# Substitutions in a minibinder against an ArsR-family regulator

The target was an ArsR-family transcriptional regulator from *Eubacterium*.

Target sequence: MITDILKTLSDPTRLRILNLLSHGEMCVCELEYLLGIKQSNLSKHLGILDRNHFIRRNRVNKFVFCQINEEGLHQYDFPGEILSLIQYEEPFCTDEQKYRDYQASPLTCDCLPILLLEDRLKEKRG

Starting binder sequence: PITAREILLLMIHLLRQRLEEGESLVDIVSELGNLFYANPLNYTEKEREEVQDEMKDAIMEEAKKRKVSEDDLHMIKYKIKKYNTAVKNFVAQQ

All structures were computed, and every statement about binding is a prediction from a modelled interface, not a measurement.

## Lys82→Ala

Binder Lys82, in helix 4, hydrogen-bonded to the backbone of target Tyr102, Ser105 and Leu107. The alanine variant was predicted to bind far worse than the parent (the best design so far) and was dropped. It could not be placed reliably on the target, probably because a methyl group can neither reach those backbone carbonyls nor donate hydrogen bonds.

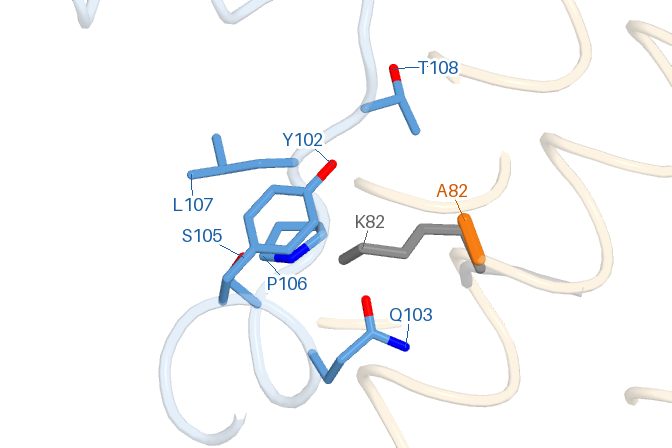
Lys82→Ala laid onto the parent's pose, with the old side chain gray, the new one orange and target residues, including Tyr102, Ser105 and Leu107, blue. The close-ups each come from a single predicted structure, whose polar contacts are dashed; the text follows the consensus of the predictions, so the two can differ.

## Tyr78→Phe

Binder Tyr78, in helix 4, lay against target Phe65 and Thr108 and hydrogen-bonded to Glu30 and the Cys109 backbone. Phenylalanine was predicted to be very harmful. The binding mode became uncertain although only a hydroxyl was removed, suggesting that its hydrogen bonds anchored the ring.

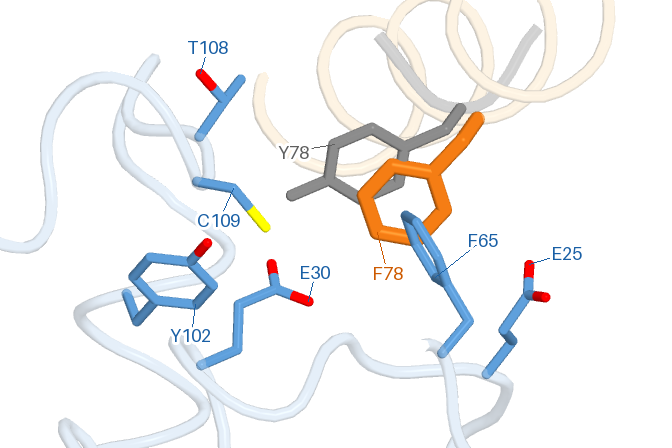
Tyr78→Phe with target Glu30, Phe65, Thr108 and Cys109.

## Lys79→Ile

Isoleucine replaced the neighbouring binder Lys79, which formed a salt bridge with target Asp110. This variant was predicted to bind worse. No dependable complex emerged, and loss of the charge pair was the likely cause.

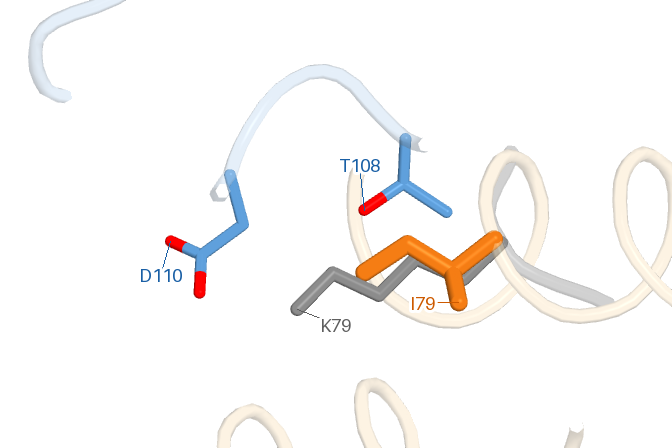
Lys79→Ile with target Thr108 and Asp110.

## His74→Tyr

Binder His74, in helix 4, hydrogen-bonded to target Glu25 and rested on the strand residues Val60 and Phe65. With tyrosine, the design was predicted to bind far better and became the parent. Tyr74 kept these contacts and also packed against Glu25, while binder Asn89 gained packing and a hydrogen bond to the backbone of target Gln103. The larger ring may have covered the hydrophobic patch more fully while still offering Glu25 a donor.

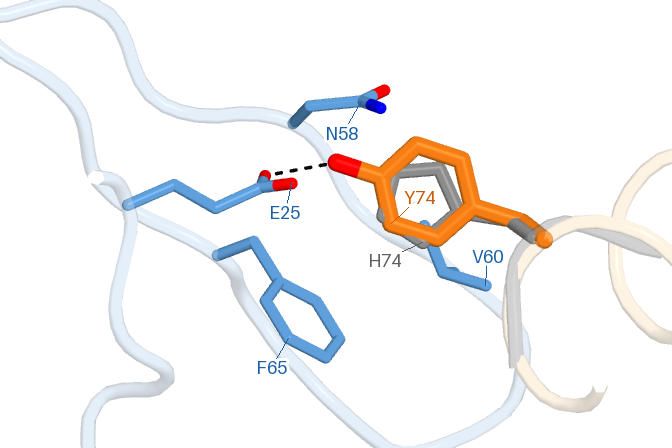
His74→Tyr with target Glu25, Val60 and Phe65.

## Lys82→Met + Phe90→Met

Methionine replaced both binder Lys82, which bonded to the target backbone, and Phe90, which grazed target Ala104 from further along helix 4. The pair was predicted to be very harmful, and the binder's placement was unreliable. Methionine has length but no ammonium group, so the result matched the apparent need for a donor at position 82, although Phe90→Met may have contributed.

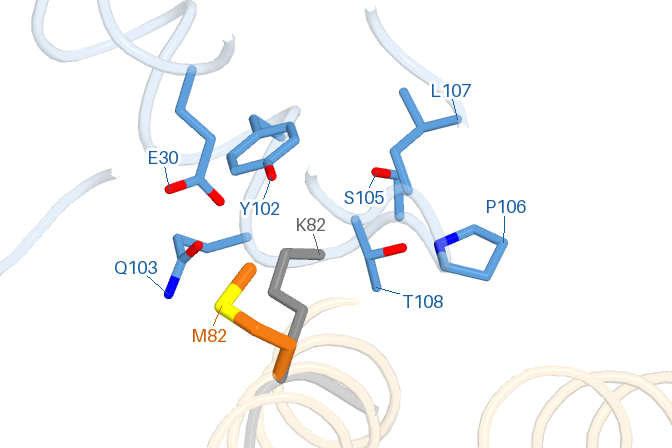
Lys82→Met laid onto the parent's pose, with target Tyr102, Ser105 and Leu107.

## Gln93→Arg

Binder Gln93, at the end of helix 4, only brushed target Arg100, Asp101 and Ala104. Arginine was predicted to leave binding about the same and was not kept. It formed a salt bridge with Asp101 and packed against Ala104, but an ion pair at the interface rim may gain little in competition with water.

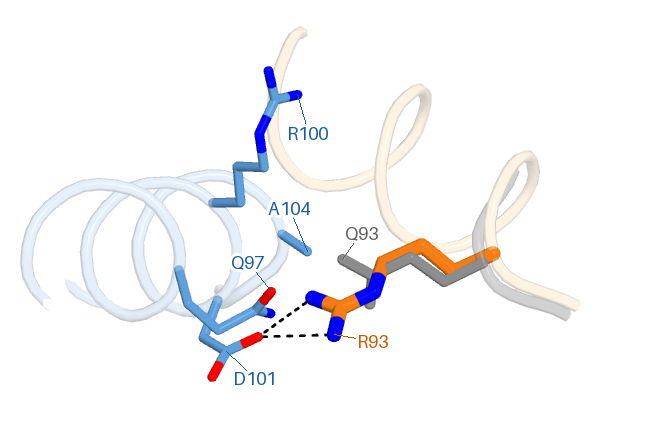
Gln93→Arg with target Arg100, Asp101 and Ala104.

## Ile12→Lys + Asn42→Leu

Neither binder Ile12, in helix 1, nor Asn42, in a loop, contacted the target consistently. The double variant was predicted to bind better and became the parent, retaining Tyr74. The new residues also lacked steady target contacts, so the interface did not explain the gain, and neither substitution could be credited alone.

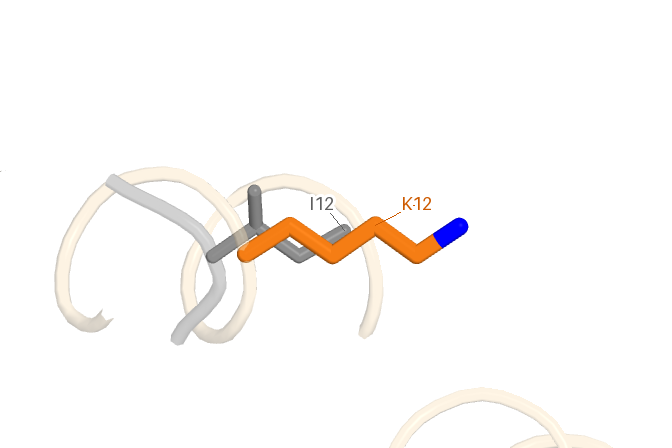
Ile12→Lys, with no target residue close enough to draw.

## Lys65→Arg + Gln93→Arg

Arginine replaced binder Lys65, a helix 3 residue with no lasting target contact, and the peripheral Gln93. The combination was predicted to be harmless but no improvement, and the parent stayed. Arg65 found no partner, while Arg93 again paired with target Asp101 without evident benefit.

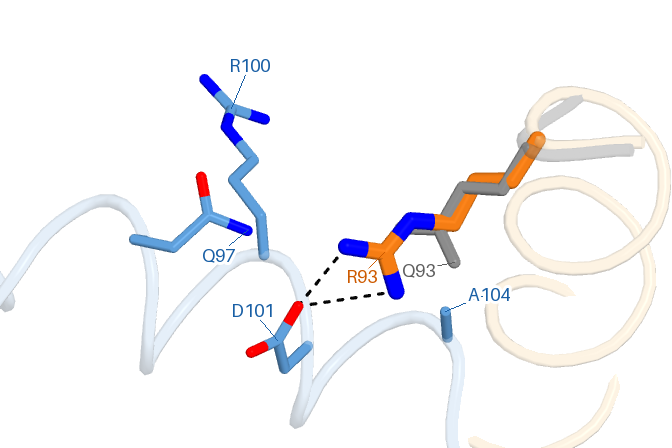
Gln93→Arg in the double variant, with target Asp101 and Ala104.

## Tyr83→His + Gln93→Arg

Binder Tyr83, in helix 4, packed against the target loop residues Pro106 and Thr108. Changing it to histidine, together with arginine at the rim position 93, gave a variant predicted to bind worse. His83 kept both contacts and added a hydrogen bond to the Pro106 backbone, and Arg93 bridged to target Asp101. Since Gln93→Arg had been neutral, the smaller ring was the likelier cause.

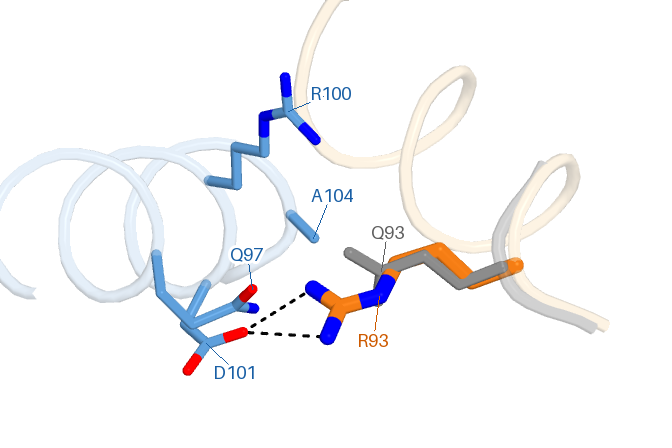
Gln93→Arg in this variant, with target Arg100, Asp101 and Ala104.

## Ala86→Arg + Gln93→Asn

Binder Ala86, in helix 4, shared a backbone-to-backbone hydrogen bond with target Gln103, whereas Gln93 made only glancing contacts. Substituting both was predicted to be very harmful. The model settled on no clear arrangement. Arginine may not have fitted where the backbones approached so closely, but its effect was not isolated.

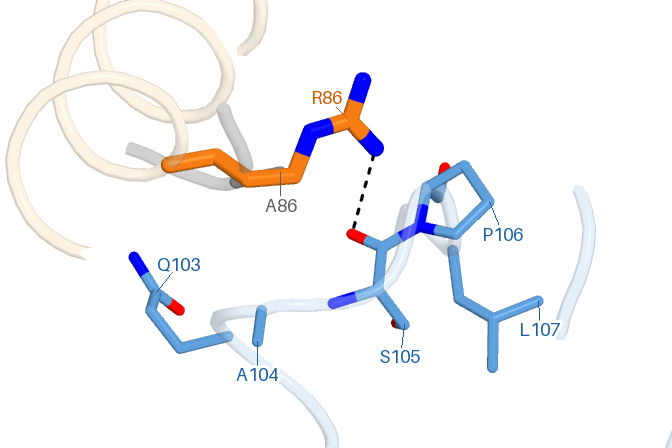
Ala86→Arg with target Gln103, Ala104 and Ser105.

## Gln93→Arg in the current parent

Binder Gln93, still skimming target Arg100, Asp101 and Ala104, was again changed alone. Predicted binding was essentially unchanged, and glutamine was retained. Arg93 added a hydrogen bond to the Arg100 backbone alongside its Asp101 salt bridge, suggesting that extra polar contacts at this edge counted for little.

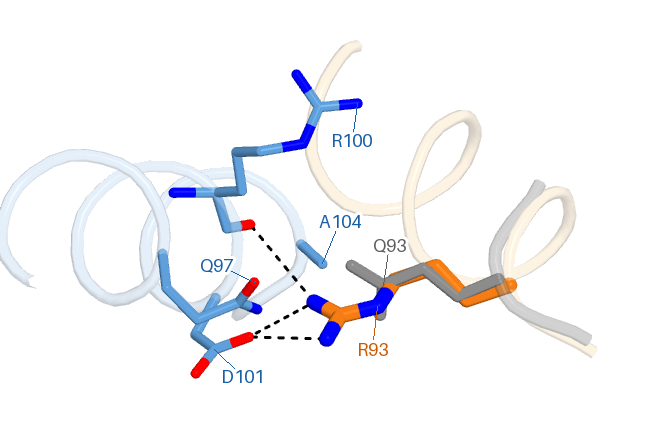
Gln93→Arg with target Gln97, Arg100, Asp101 and Ala104.

## Tyr83→His

Binder Tyr83, which lay on target Pro106 and Thr108, was next changed to histidine by itself. The variant was predicted to bind far worse. His83 held only Thr108, and binder Asn89 lost its packing against target Gln103. A smaller, more polar ring probably covered the proline less well.

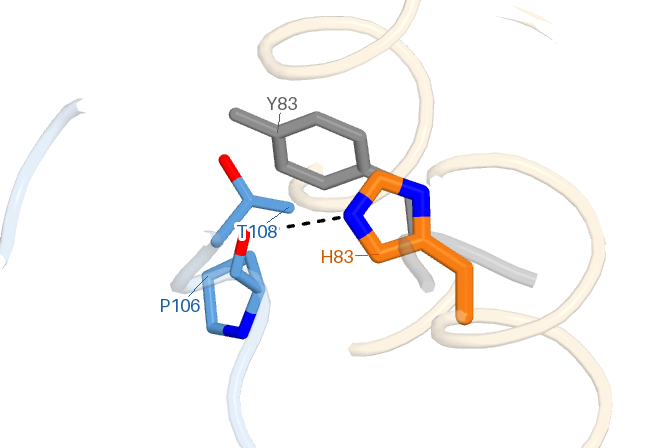
Tyr83→His with target Pro106 and Thr108.

## Thr85→Asp + Asn89→Arg

In binder helix 4, Thr85 packed against target Gln103, and Asn89 hydrogen-bonded to that residue's backbone and touched Ala104. The two substitutions together were predicted to be very harmful. Asp85 scarcely reached Gln103, and Arg89 kept the packing but not the hydrogen bond, although binder Ala86 gained contact with Ala104. A looser hold on Gln103, through either change, was a plausible reason.

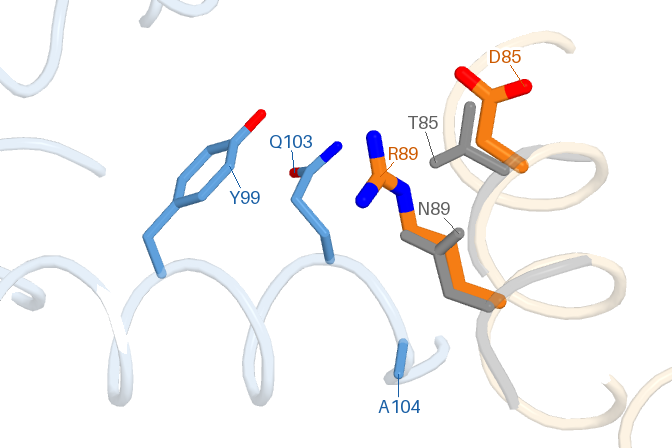
Thr85→Asp + Asn89→Arg with target Tyr99, Gln103 and Ala104.

## Ser30→Val + Lys79→Met

Binder Ser30, in helix 2, lightly touched target Asp110, the salt-bridge partner of binder Lys79. With valine and methionine, the design was predicted to bind far worse. Val30 pressed against Asp110, Met79 made only faint contacts, and binder Tyr78 lost its packing on target Thr108 and its bond to the Cys109 backbone. Giving a carboxylate hydrophobic neighbours in place of a countercharge was probably costly, consistent with Lys79→Ile.

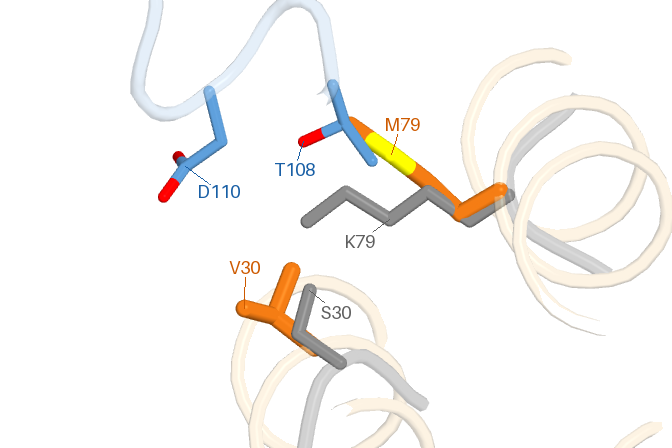
Ser30→Val + Lys79→Met with target Thr108 and Asp110.

## Lys65→Arg

Binder Lys65, which had no stable target partner, was changed to arginine alone. The substitution was predicted to be neutral and was not adopted. Arg65 preserved the charge and likewise stayed out of the interface.

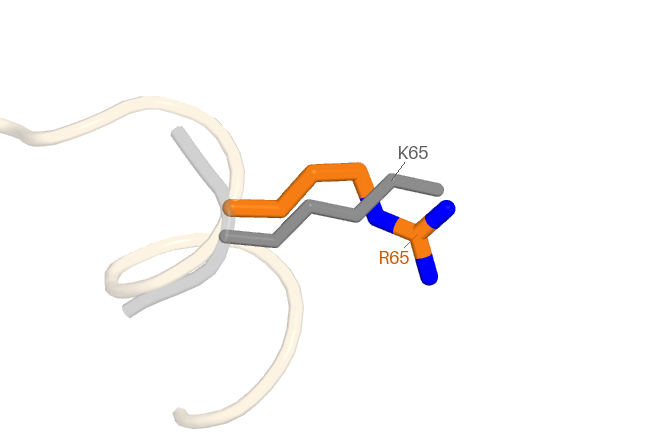
Lys65→Arg, with no target residue near enough to show.

## Glu54→Arg

Binder Glu54, also in helix 3, made no persistent target contact. Reversing its charge was predicted to be harmless, with no gain to carry forward. Arg54 did not engage the target either, which probably explained the tolerance.

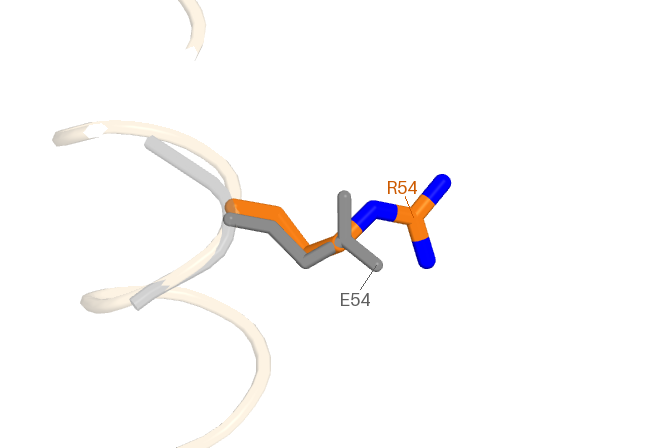
Glu54→Arg, with no target residue within drawing range.

## Asp71→Glu + Phe90→Leu

Binder Asp71, early in helix 4, packed against target Val60 and Asn61 and hydrogen-bonded to the Asn61 backbone, while binder Phe90 hardly met target Ala104. The double variant was predicted to bind far worse and gave no trustworthy binding geometry. The longer glutamate may have misplaced the hydrogen bond. However, both variants that replaced Phe90 fared poorly, so a role for that ring could not be excluded.

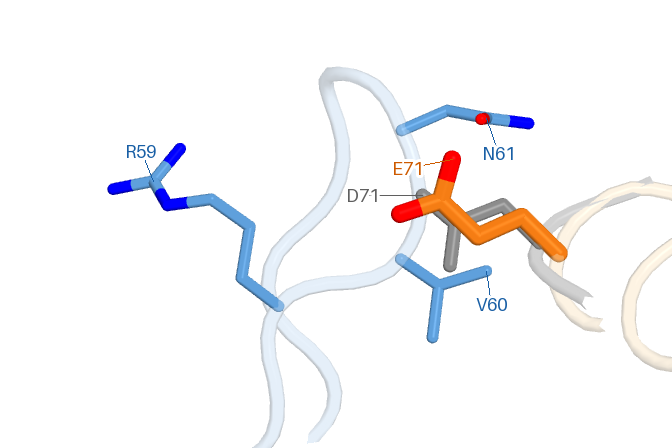
Asp71→Glu with target Arg59, Val60 and Asn61.

## Tyr83→Ile

Isoleucine replaced binder Tyr83 over target Pro106 and Thr108. It was predicted to be very harmful. Ile83 made only marginal contact with either residue, and new packing by binder Lys79 on Thr108 and binder Ala86 on target Ala104 did not compensate. Together with the histidine variants, this suggested that the loop needed a large, flat ring.

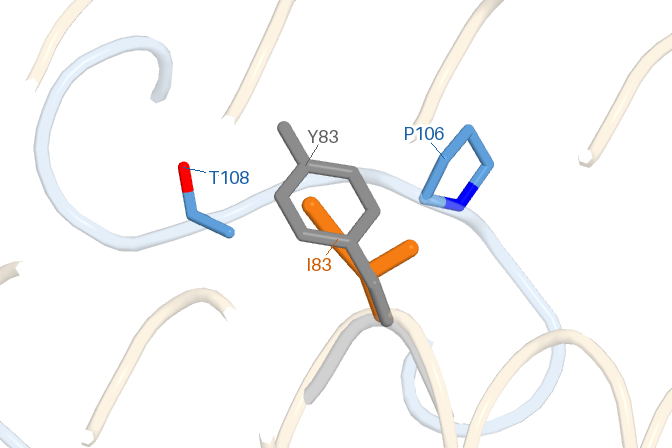
Tyr83→Ile with target Pro106 and Thr108.

## The final design and what the target favored

The best design carried Ile12→Lys + Asn42→Leu + His74→Tyr. It was predicted to bind far better than the starting design, with a confidently modelled interface.

Final binder sequence: PITAREILLLMKHLLRQRLEEGESLVDIVSELGNLFYANPLLYTEKEREEVQDEMKDAIMEEAKKRKVSEDDLYMIKYKIKKYNTAVKNFVAQQ

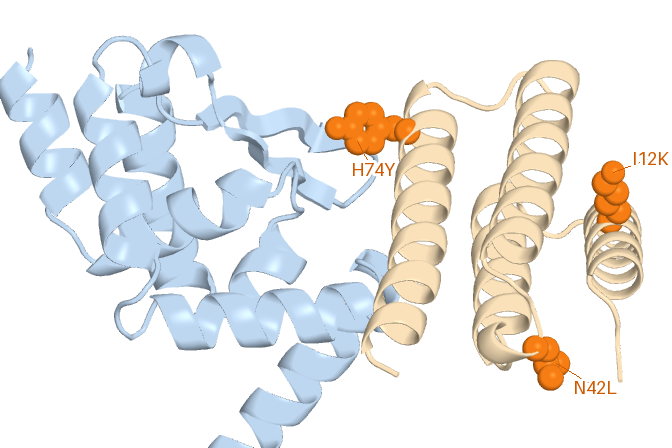
The final complex, with the target pale blue, the binder pale orange and the side chains that differ from the start as orange spheres.

The predictions favored an interface carried by binder helix 4, with tyrosines at three positions: Tyr74 against target Glu25, Val60 and Phe65, Tyr78 bonding to target Glu30 and Cys109, and Tyr83 covering target Pro106 and Thr108. They also favored lysine at binder position 79 to pair with target Asp110, and at position 82 to donate hydrogen bonds to the target backbone. Keeping binder Asp71, Thr85, Asn89, Phe90 and the small Ala86 was supported only by paired substitutions, as was the unexplained benefit of Lys12 with Leu42.

The predictions argued against removing the Tyr78 hydroxyl, shrinking Tyr83 or making either interface lysine hydrophobic, and more tentatively against bulk at position 86. Arginine at binder position 54, 65 or 93 was tolerated but brought no predicted gain, even where it formed a new salt bridge.